# Nanobody interface with a ParB/Sulfiredoxin domain-containing protein

The starting design is a nanobody (VHH) that sits with its CDR2 and CDR3 loops against strands of the target, while its framework face covers a tryptophan on a target helix. The target is a ParB/Sulfiredoxin domain-containing protein from Glycomycetaceae, and the sequence used may be one domain of it. All structures here are computed, so every effect on binding is a prediction, not a measurement.

Target sequence: MTDYIEQWFYDITPVRRLPTPDELERPDCMVRGISGLRRAWRQRRPTGPKLCCWYHDGSWEDASQIAIGLVEEVTTAGHSGEDLIDAMRDAVRGRGLLGWTDKAVRSLLVGGEPICIGSTADWNNGERYYVGGRHRALAMMQQGVRRTVTMRLELLDSDTGDLIRD

Starting nanobody: QVQLQESGGGLVQPGGSLRLSCAASGSTISKYTSGWYRQAPGKQRELVAAIWIVGFAFYADSVKGRFTISRDNAKNTVYLQMNSLKPEDTAVYYCTALDRLTKEHYWGQGTQVTVSS

In silico complex, binder last:
């Protein structure tokens, strides 16, 4: 039997603290590496590319603000543990969001691939990496989003339920 | 202490598929974060895919959409389904298990995958 269990938590995270996403083969509109981000900032394009792919079809600032509000609502109501994700799913449904905004908010909160930063201490000695959400994080950086929701997977003692920290 | 045994490697043409299996013994595989690394000649070992205890999966960008990691707890086995294989996927593939509490890594002996026409 496992001596510990894993459990998801939501964080409200400044986008500037996220690692710069690696250069990736992407739709032409995605900026590759830091040079593209610096060029966009110098050209004063606060919203970045528009209407060229799903990642640029809407406002990540709007989606992030909605997601932040939902995290605050669900955690203030006292939800935690396994109940947390189900409560979040219900809260998102209750907002009646439509179109791109609905998809974007769900992708941050209740989708199968949240924005999640691991460390290579799990695998490769300390370097941070995207477990999920690299494209969304890049779009947020291009759009100048200040804060968003990320998720982390923490260890809890299987007997006591206490959070296990290094 | 968990022991890991890979199988399913081999020679395949570009565009083909293989399924790697990693049978665990000595411990229950669901106790670990499991994964697959690969190492091509002259290159550093790279993480290809991982599956956490809760079932959340990670994929390297180079394989996302083509590879699928899964776990069968009843068979004590982790799988890597590799589709649309490319010559660049040629490597020795290693099954791994990580105890996230102790930070101990366990490794299989590796299985060769060769993608060539």

Numbering is sequential along each chain and follows no antibody scheme. In the binder's CDR2, Ile53 and Val54 make backbone hydrogen bonds to target Glu6, while Trp52, Phe56 and Phe58 share a patch around target Val131. In CDR3, Arg100 forms salt bridges with target Glu6 and Asp122. Target Trp123 is surrounded by binder Thr33, Tyr37, Leu47, Ala50, Leu98 and His105.

All mutations are in the binder. Each mutant is compared with its parent, the best design at that point.

## The Glu6 strand and Trp123 helix of the target

The CDR2 mutation p.Ile53Phe sharply decreases predicted affinity. In the parent, Ile53 lies against target Tyr4 and Glu6 and hydrogen bonds to Glu6 through its backbone. The mutant has no reliable pose, so its contacts are unknown. A rigid aromatic ring may fit poorly where the two chains approach so closely.

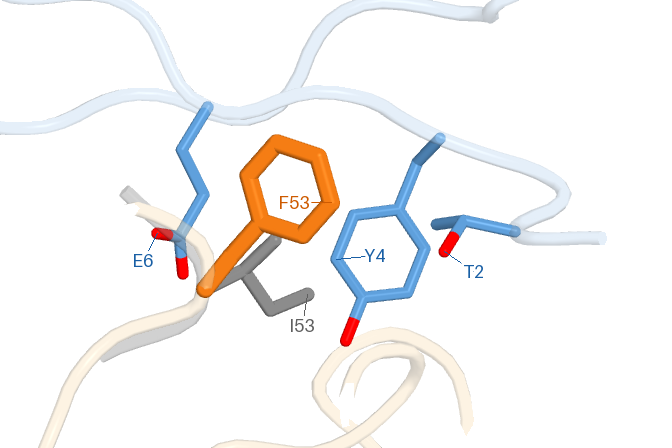
Binder p.Ile53Phe overlaid on the parent's pose, with the old side chain gray, the new one orange and target Thr2, Tyr4 and Glu6 blue. Throughout, dashed lines are the polar contacts of just the one model drawn; the text follows the consensus of the predictions, so the two can differ.

Together, p.Ala50Val, p.Phe58Leu, p.Arg100Tyr and p.His105Phe are predicted to be very harmful. The parent's Ala50 and His105 touch target Trp123, Phe58 covers target Tyr129 and Val131, and Arg100 pairs with target Glu6 and Asp122. The mutant cannot be placed with confidence. Losing the arginine's charge is a plausible cause, but the mutations are not separated here.

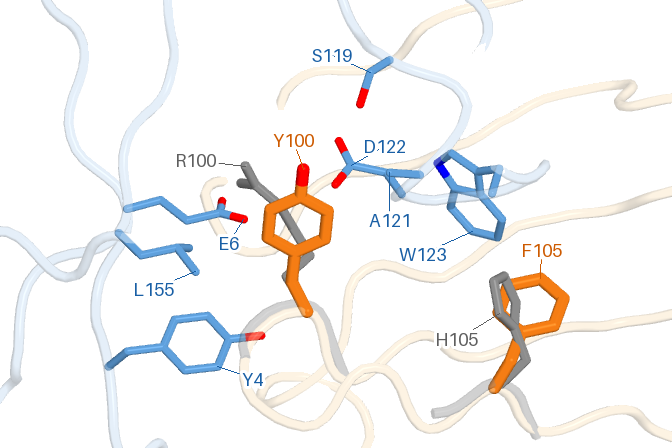
Binder p.Arg100Tyr and p.His105Phe overlaid on the parent's pose, near target Glu6, Asp122 and Trp123.

On its own, p.His105Phe in CDR3 also causes a large decrease in predicted affinity. His105 rests on target Trp123, and although phenylalanine could in principle stack there, no convincing complex emerges. The position may need the polarity or smaller size of histidine. This mutation could account for the preceding loss, though it does not clear the others made with it.

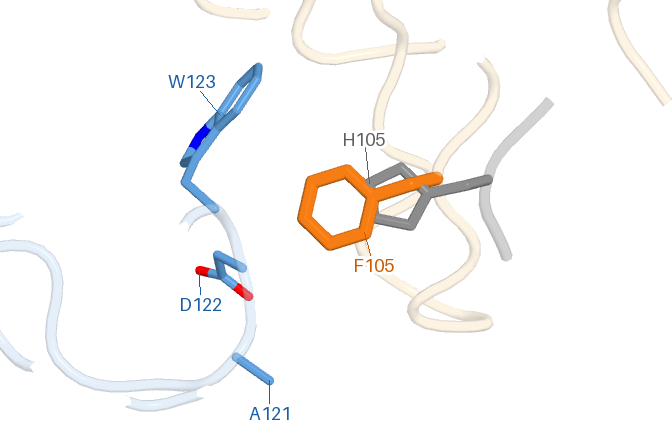
Binder p.His105Phe beside target Ala121, Asp122 and Trp123.

With p.Ile53Met in CDR2, predicted affinity increases. Met53 lies against target Tyr4 and Glu6 and keeps the backbone hydrogen bond, just as isoleucine does, so the contacts alone do not explain the gain. A flexible, unbranched side chain may settle along the strand more easily than isoleucine or phenylalanine. This mutant becomes the parent.

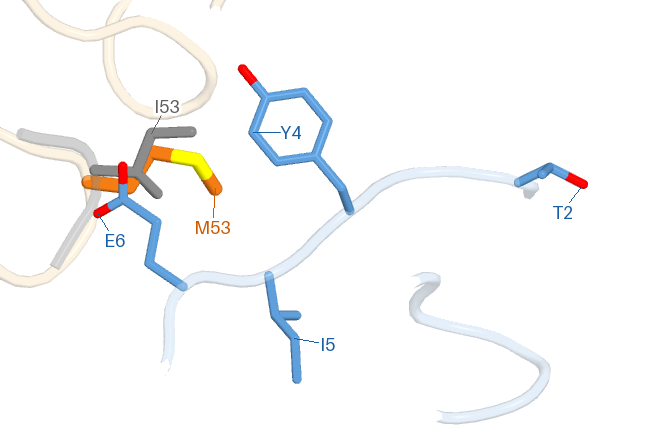
Binder p.Ile53Met beside target Tyr4, Ile5 and Glu6.

The CDR3 mutation p.His105Gln is predicted to be harmless, with no clear gain. In the current parent's model, His105 hydrogen bonds to the backbone of target Asp122, whereas Gln105 leans on target Trp123. Glutamine resembles histidine in reach and polarity, which may be why it is tolerated. The parent keeps His105.

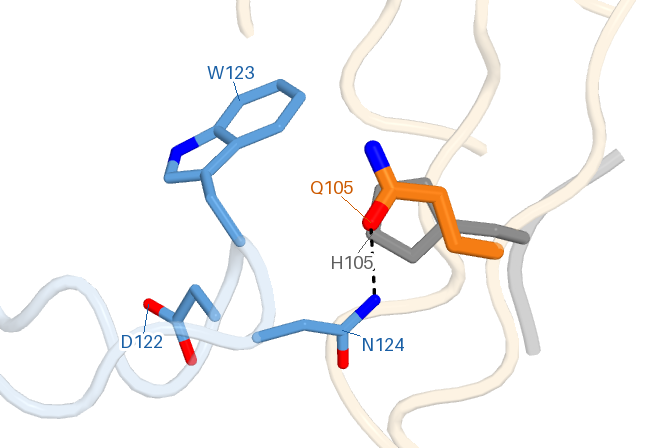
Binder p.His105Gln with target Asp122, Trp123 and Asn124.

At the same position, p.His105Ala greatly decreases predicted affinity. A methyl side chain cannot hydrogen bond to the backbone of target Asp122, and the mutant finds no dependable pose. Taken with phenylalanine and glutamine, this suggests that the edge of the helix suits a polar residue of medium size.

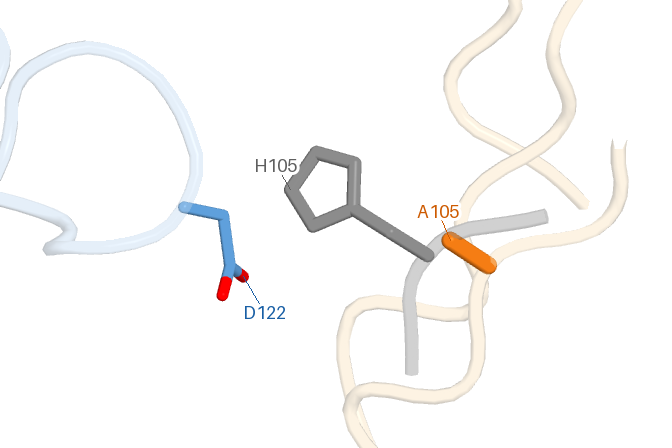
Binder p.His105Ala next to target Asp122.

## Around target Tyr4 and the neighbouring strands

The mutation p.Asp99Trp, in CDR3, is predicted to be helpful. Asp99 only grazes target Tyr4, whereas Trp99 packs against it, and binder Met53 gains a contact with target Ile5. A broad indole ring probably offers the tyrosine a better surface than a small carboxylate does. The new parent carries both Met53 and Trp99.

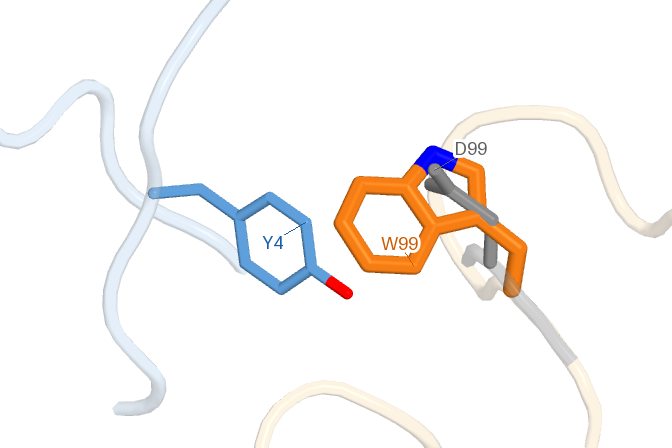
Binder p.Asp99Trp next to target Tyr4.

Combining p.Thr33Ile, p.Ala50Met, p.Trp52His and p.Arg100Tyr decreases predicted affinity steeply. In the parent, Thr33 and, marginally, Ala50 meet target Trp123, while Trp52 spans target Glu6, Val131 and Leu153. Binder Arg100 ties target Glu6 to the backbone of target Leu153. No trustworthy pose remains. Crowding at the helix, a smaller ring at position 52 and the lost charge could all contribute.

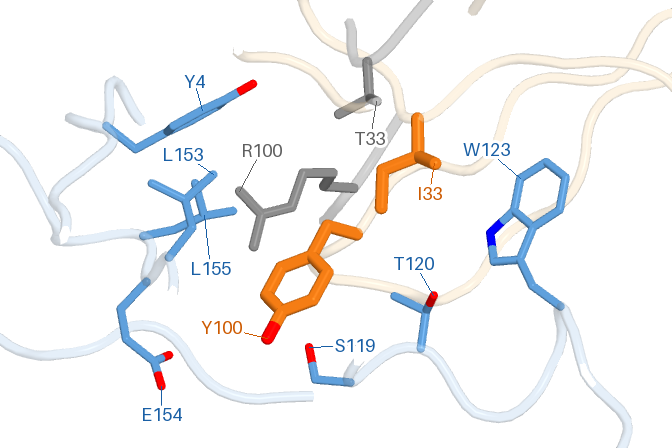
Binder p.Arg100Tyr and p.Thr33Ile among target Tyr4, Trp123, Leu153 and Leu155.

The single mutation p.Arg100Pro is predicted to be severely harmful. Arg100 supplies a salt bridge to target Glu6, a hydrogen bond to the backbone of target Leu153 and packing against target Leu155. The mutant has no settled placement. Proline lacks the charge and reach of arginine and may also bend CDR3, so the loss could reflect either chemistry or loop shape.

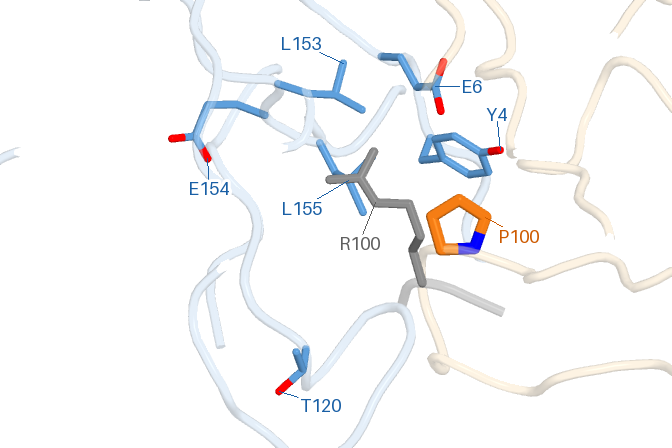
Binder p.Arg100Pro with target Tyr4, Glu6, Leu153 and Leu155.

A mutant carrying p.Trp52Glu, p.Phe58Asn, p.Leu98Ile and p.Lys103Leu shows a large decrease in predicted affinity. The parent's Trp52 and Phe58 both cover target Val131, Leu98 touches target Trp123, and Lys103 pairs with target Asp166. The new contacts cannot be read with confidence. The set strips aromatic cover from a hydrophobic patch, removes a positive charge and would put an acid near target Glu6, any of which may hurt.

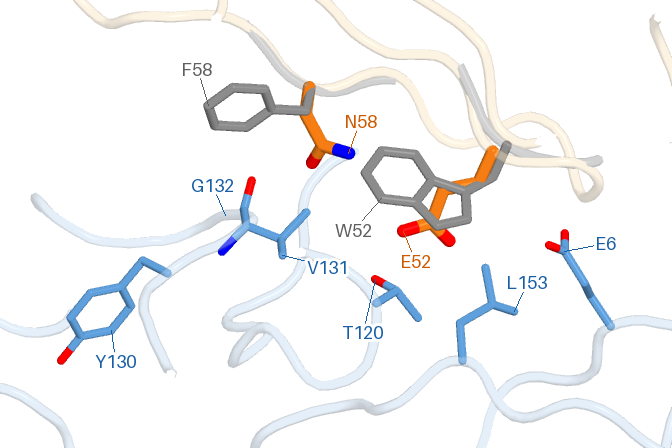
Binder p.Trp52Glu and p.Phe58Asn overlaid on the parent's pose, near target Glu6, Val131 and Leu153.

In CDR3, p.Leu101Trp is predicted to be strongly harmful. Leu101 nestles among target Thr2, Tyr4 and Ile164, and the tryptophan mutant yields no credible pose. This space may be too tight for a rigid double ring, even though the same residue helps at nearby binder position 99.

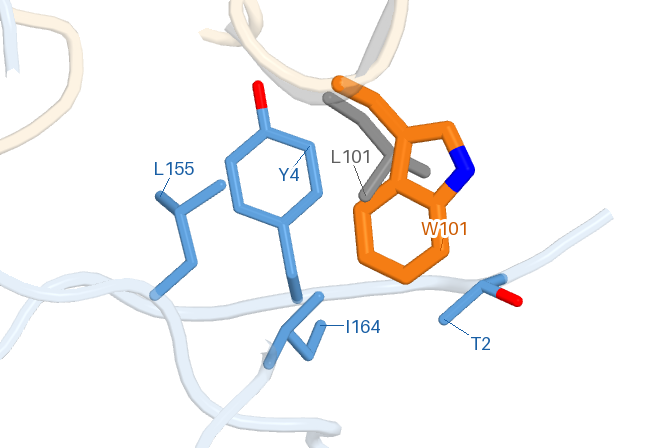
Binder p.Leu101Trp overlaid on the parent's pose, near target Thr2, Tyr4 and Ile164.

## The target's Val131 patch and acidic rim

With p.Ala50Leu, p.Phe56Met, p.Phe58Gln and p.Lys103Gly, predicted affinity decreases greatly. In the parent, Phe56 lies on target Trp8, Pro114 and Val131, and Phe58 shares that valine. Binder Ala50 brushes target Trp123, and Lys103 pairs with target Asp166. The mutant's placement is uncertain. Removing both rings along with the salt bridge may be too costly, but no single mutation can be blamed.

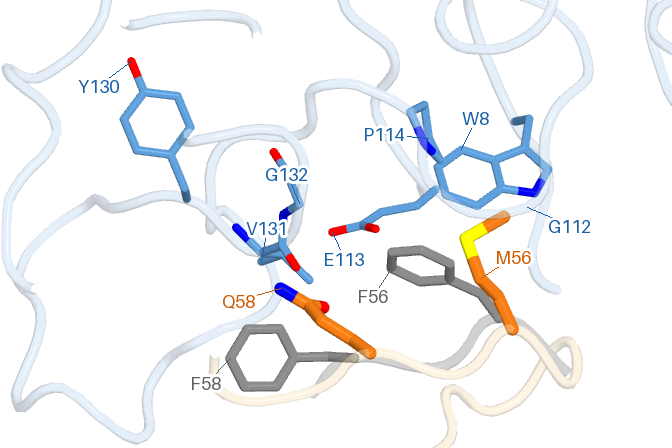
Binder p.Phe56Met and p.Phe58Gln overlaid on the parent's pose, near target Trp8, Pro114 and Val131.

The combination of p.Phe56Leu, p.Ala57Thr, p.Leu101Arg and p.His105Gln increases predicted affinity. Arg101 keeps the leucine's contacts with target Thr2, Tyr4 and Ile164, and adds a hydrogen bond to the backbone of target Asp3 and a salt bridge to target Asp157. Binder Leu56 holds on to target Trp8 and Val131 but gives up Pro114. Binder Thr57 just reaches target Val131, where alanine has no steady contact. Binder Gln105 only skims target Asp122 and Trp123, whereas this parent's histidine packs against the tryptophan.

Arg101 is an attractive explanation, since its slender stem can pack where tryptophan apparently cannot while its tip reaches polar partners. No mutant isolates it, however, so the gain belongs to the set. All four mutations pass into the new parent.

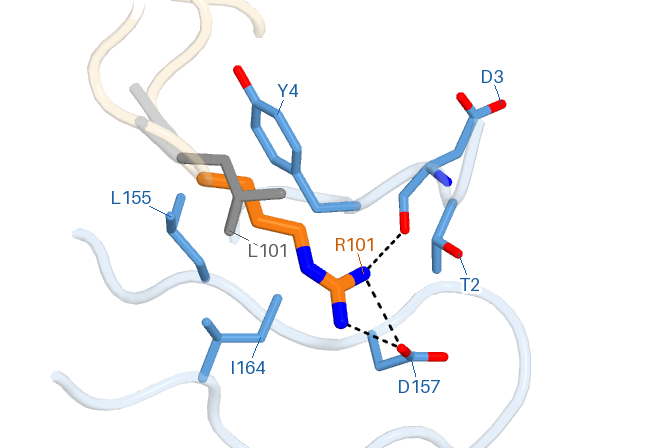
Binder p.Leu101Arg among target Thr2, Asp3, Tyr4, Asp157 and Ile164.

## The central strands and adjoining helix

Introducing p.Trp52Pro, p.Val54Asn, p.Arg101Gly and p.Gln105Leu is predicted to be very harmful. The parent's Trp52 and Val54 both lie against target Glu6 and Leu153, Arg101 reaches target Asp157, and Gln105 sits lightly on the helix. No reliable complex is obtained. Proline may distort CDR2 and glycine removes the arginine's side chain entirely, but the individual effects are unknown.

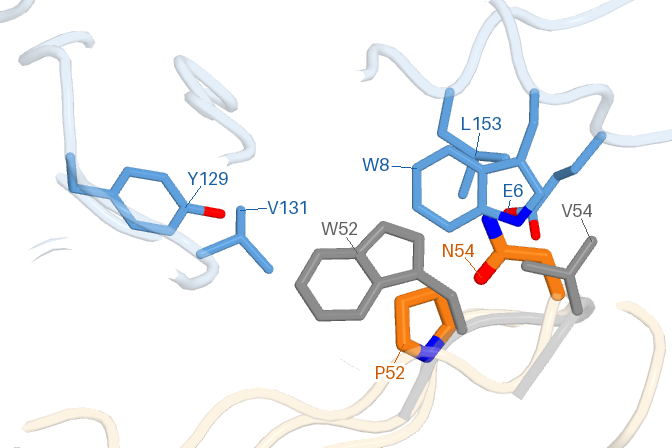
Binder p.Val54Asn and p.Trp52Pro overlaid on the parent's pose, near target Glu6, Trp8, Val131 and Leu153.

For p.Tyr32Met, p.Thr33Ile, p.Phe58Glu and p.Thr96Trp together, predicted affinity decreases sharply. Ile33 and Trp96 still touch target Trp123, while Met32 loses the tyrosine's faint contact with target Tyr4. Binder Glu58 keeps target Val131 but exchanges Tyr129 for Trp123. Elsewhere, binder Tyr37 stops packing on target Trp123, and binder Arg100 loses its packing and backbone hydrogen bond with target Tyr4. Extra bulk around the tryptophan may shift the binder, and a carboxylate probably suits the hydrophobic patch poorly.

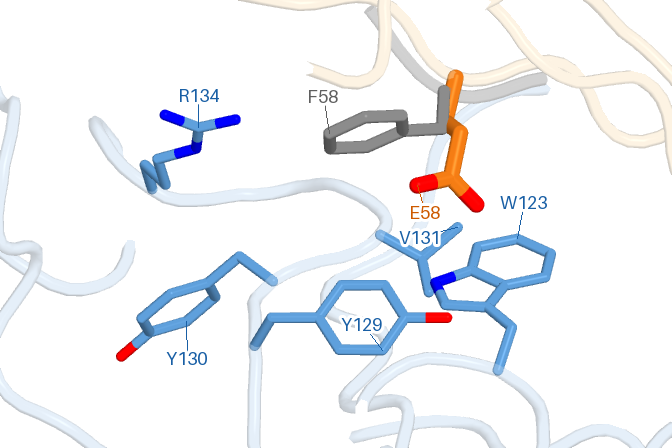
Binder p.Phe58Glu with target Trp123, Tyr129, Val131 and Arg134.

The CDR2 mutation p.Val54His is predicted to be highly harmful. Like valine, His54 makes a backbone hydrogen bond to target Glu6 and packs against target Glu6, Trp8 and Leu153. Binder Trp52 even gains a contact with target Trp123. The contacts do not explain the loss, though burying a larger, polar ring in a site that suits valine may carry a cost.

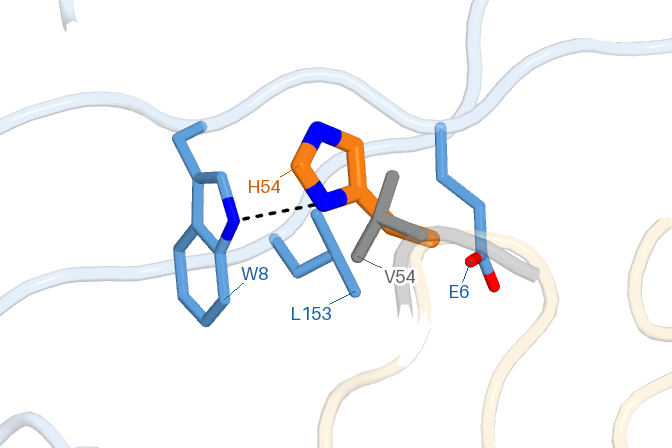
Binder p.Val54His among target Glu6, Trp8 and Leu153.

The set p.Ala50Phe, p.Trp52Tyr, p.Arg100Phe and p.Lys103His brings a large decrease in predicted affinity. In the parent, Ala50 is at the margin of target Trp123 and Trp52 covers target Glu6, Val131 and Leu153. Binder Arg100 and Lys103 form salt bridges with target Glu6 and Asp166, respectively. The mutant lacks a well-defined pose, perhaps because the new rings cannot replace those charge pairs or because Phe50 crowds the helix.

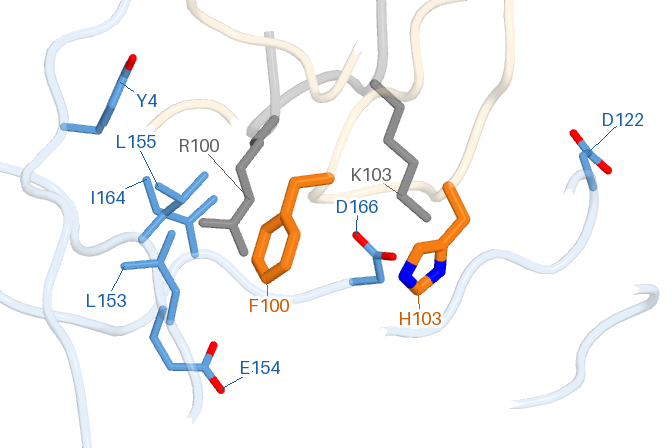
Binder p.Arg100Phe and p.Lys103His with target Tyr4, Leu153, Leu155 and Asp166.

## The whole interface

The best design carries p.Ile53Met, p.Phe56Leu, p.Ala57Thr, p.Asp99Trp, p.Leu101Arg and p.His105Gln. Its predicted affinity is far higher than that of the starting design, and its interface is modelled with moderate confidence.

Final nanobody: QVQLQESGGGLVQPGGSLRLSCAASGSTISKYTSGWYRQAPGKQRELVAAIWMVGLTFYADSVKGRFTISRDNAKNTVYLQMNSLKPEDTAVYYCTALWRRTKEQYWGQGTQVTVSS

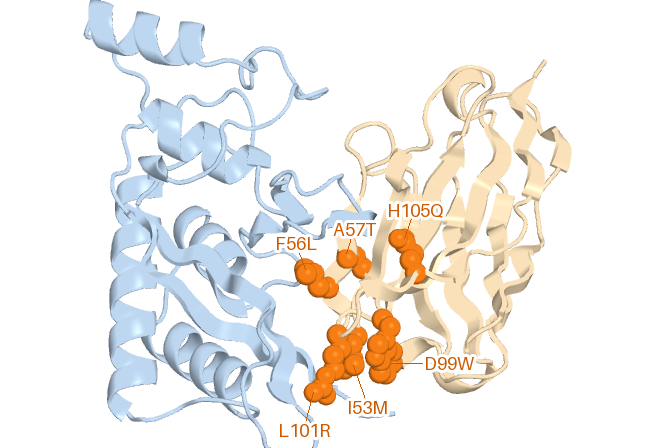
The final complex, with the target pale blue, the binder pale orange and side chains that differ from the start as orange spheres.

The predictions favor a binder that follows the target's N-terminal strand closely. Flexible Met53 and compact, nonpolar Val54 hold backbone hydrogen bonds to target Glu6, while Trp99 covers target Met1, Asp3 and Tyr4. They also favor long, positive side chains facing the target's acids: binder Arg100 with Glu6, Arg101 with Asp157 and Lys103 with Asp166. Hydrophobic binder residues Trp52, Leu56 and Phe58 cover the patch around target Val131. Binder Thr33, Tyr37, Leu47, Thr96 and Leu98 enclose target Trp123, with a polar histidine or glutamine at binder position 105 on the edge.

The single-mutant predictions argue against phenylalanine at binder position 53, histidine at 54, proline at 100, tryptophan at 101, and phenylalanine or alanine at 105. Replacing binder Trp52, Phe58 or Lys103, or adding bulk at positions 33, 50 and 96, also looks unfavorable, although that evidence comes only from combined mutations.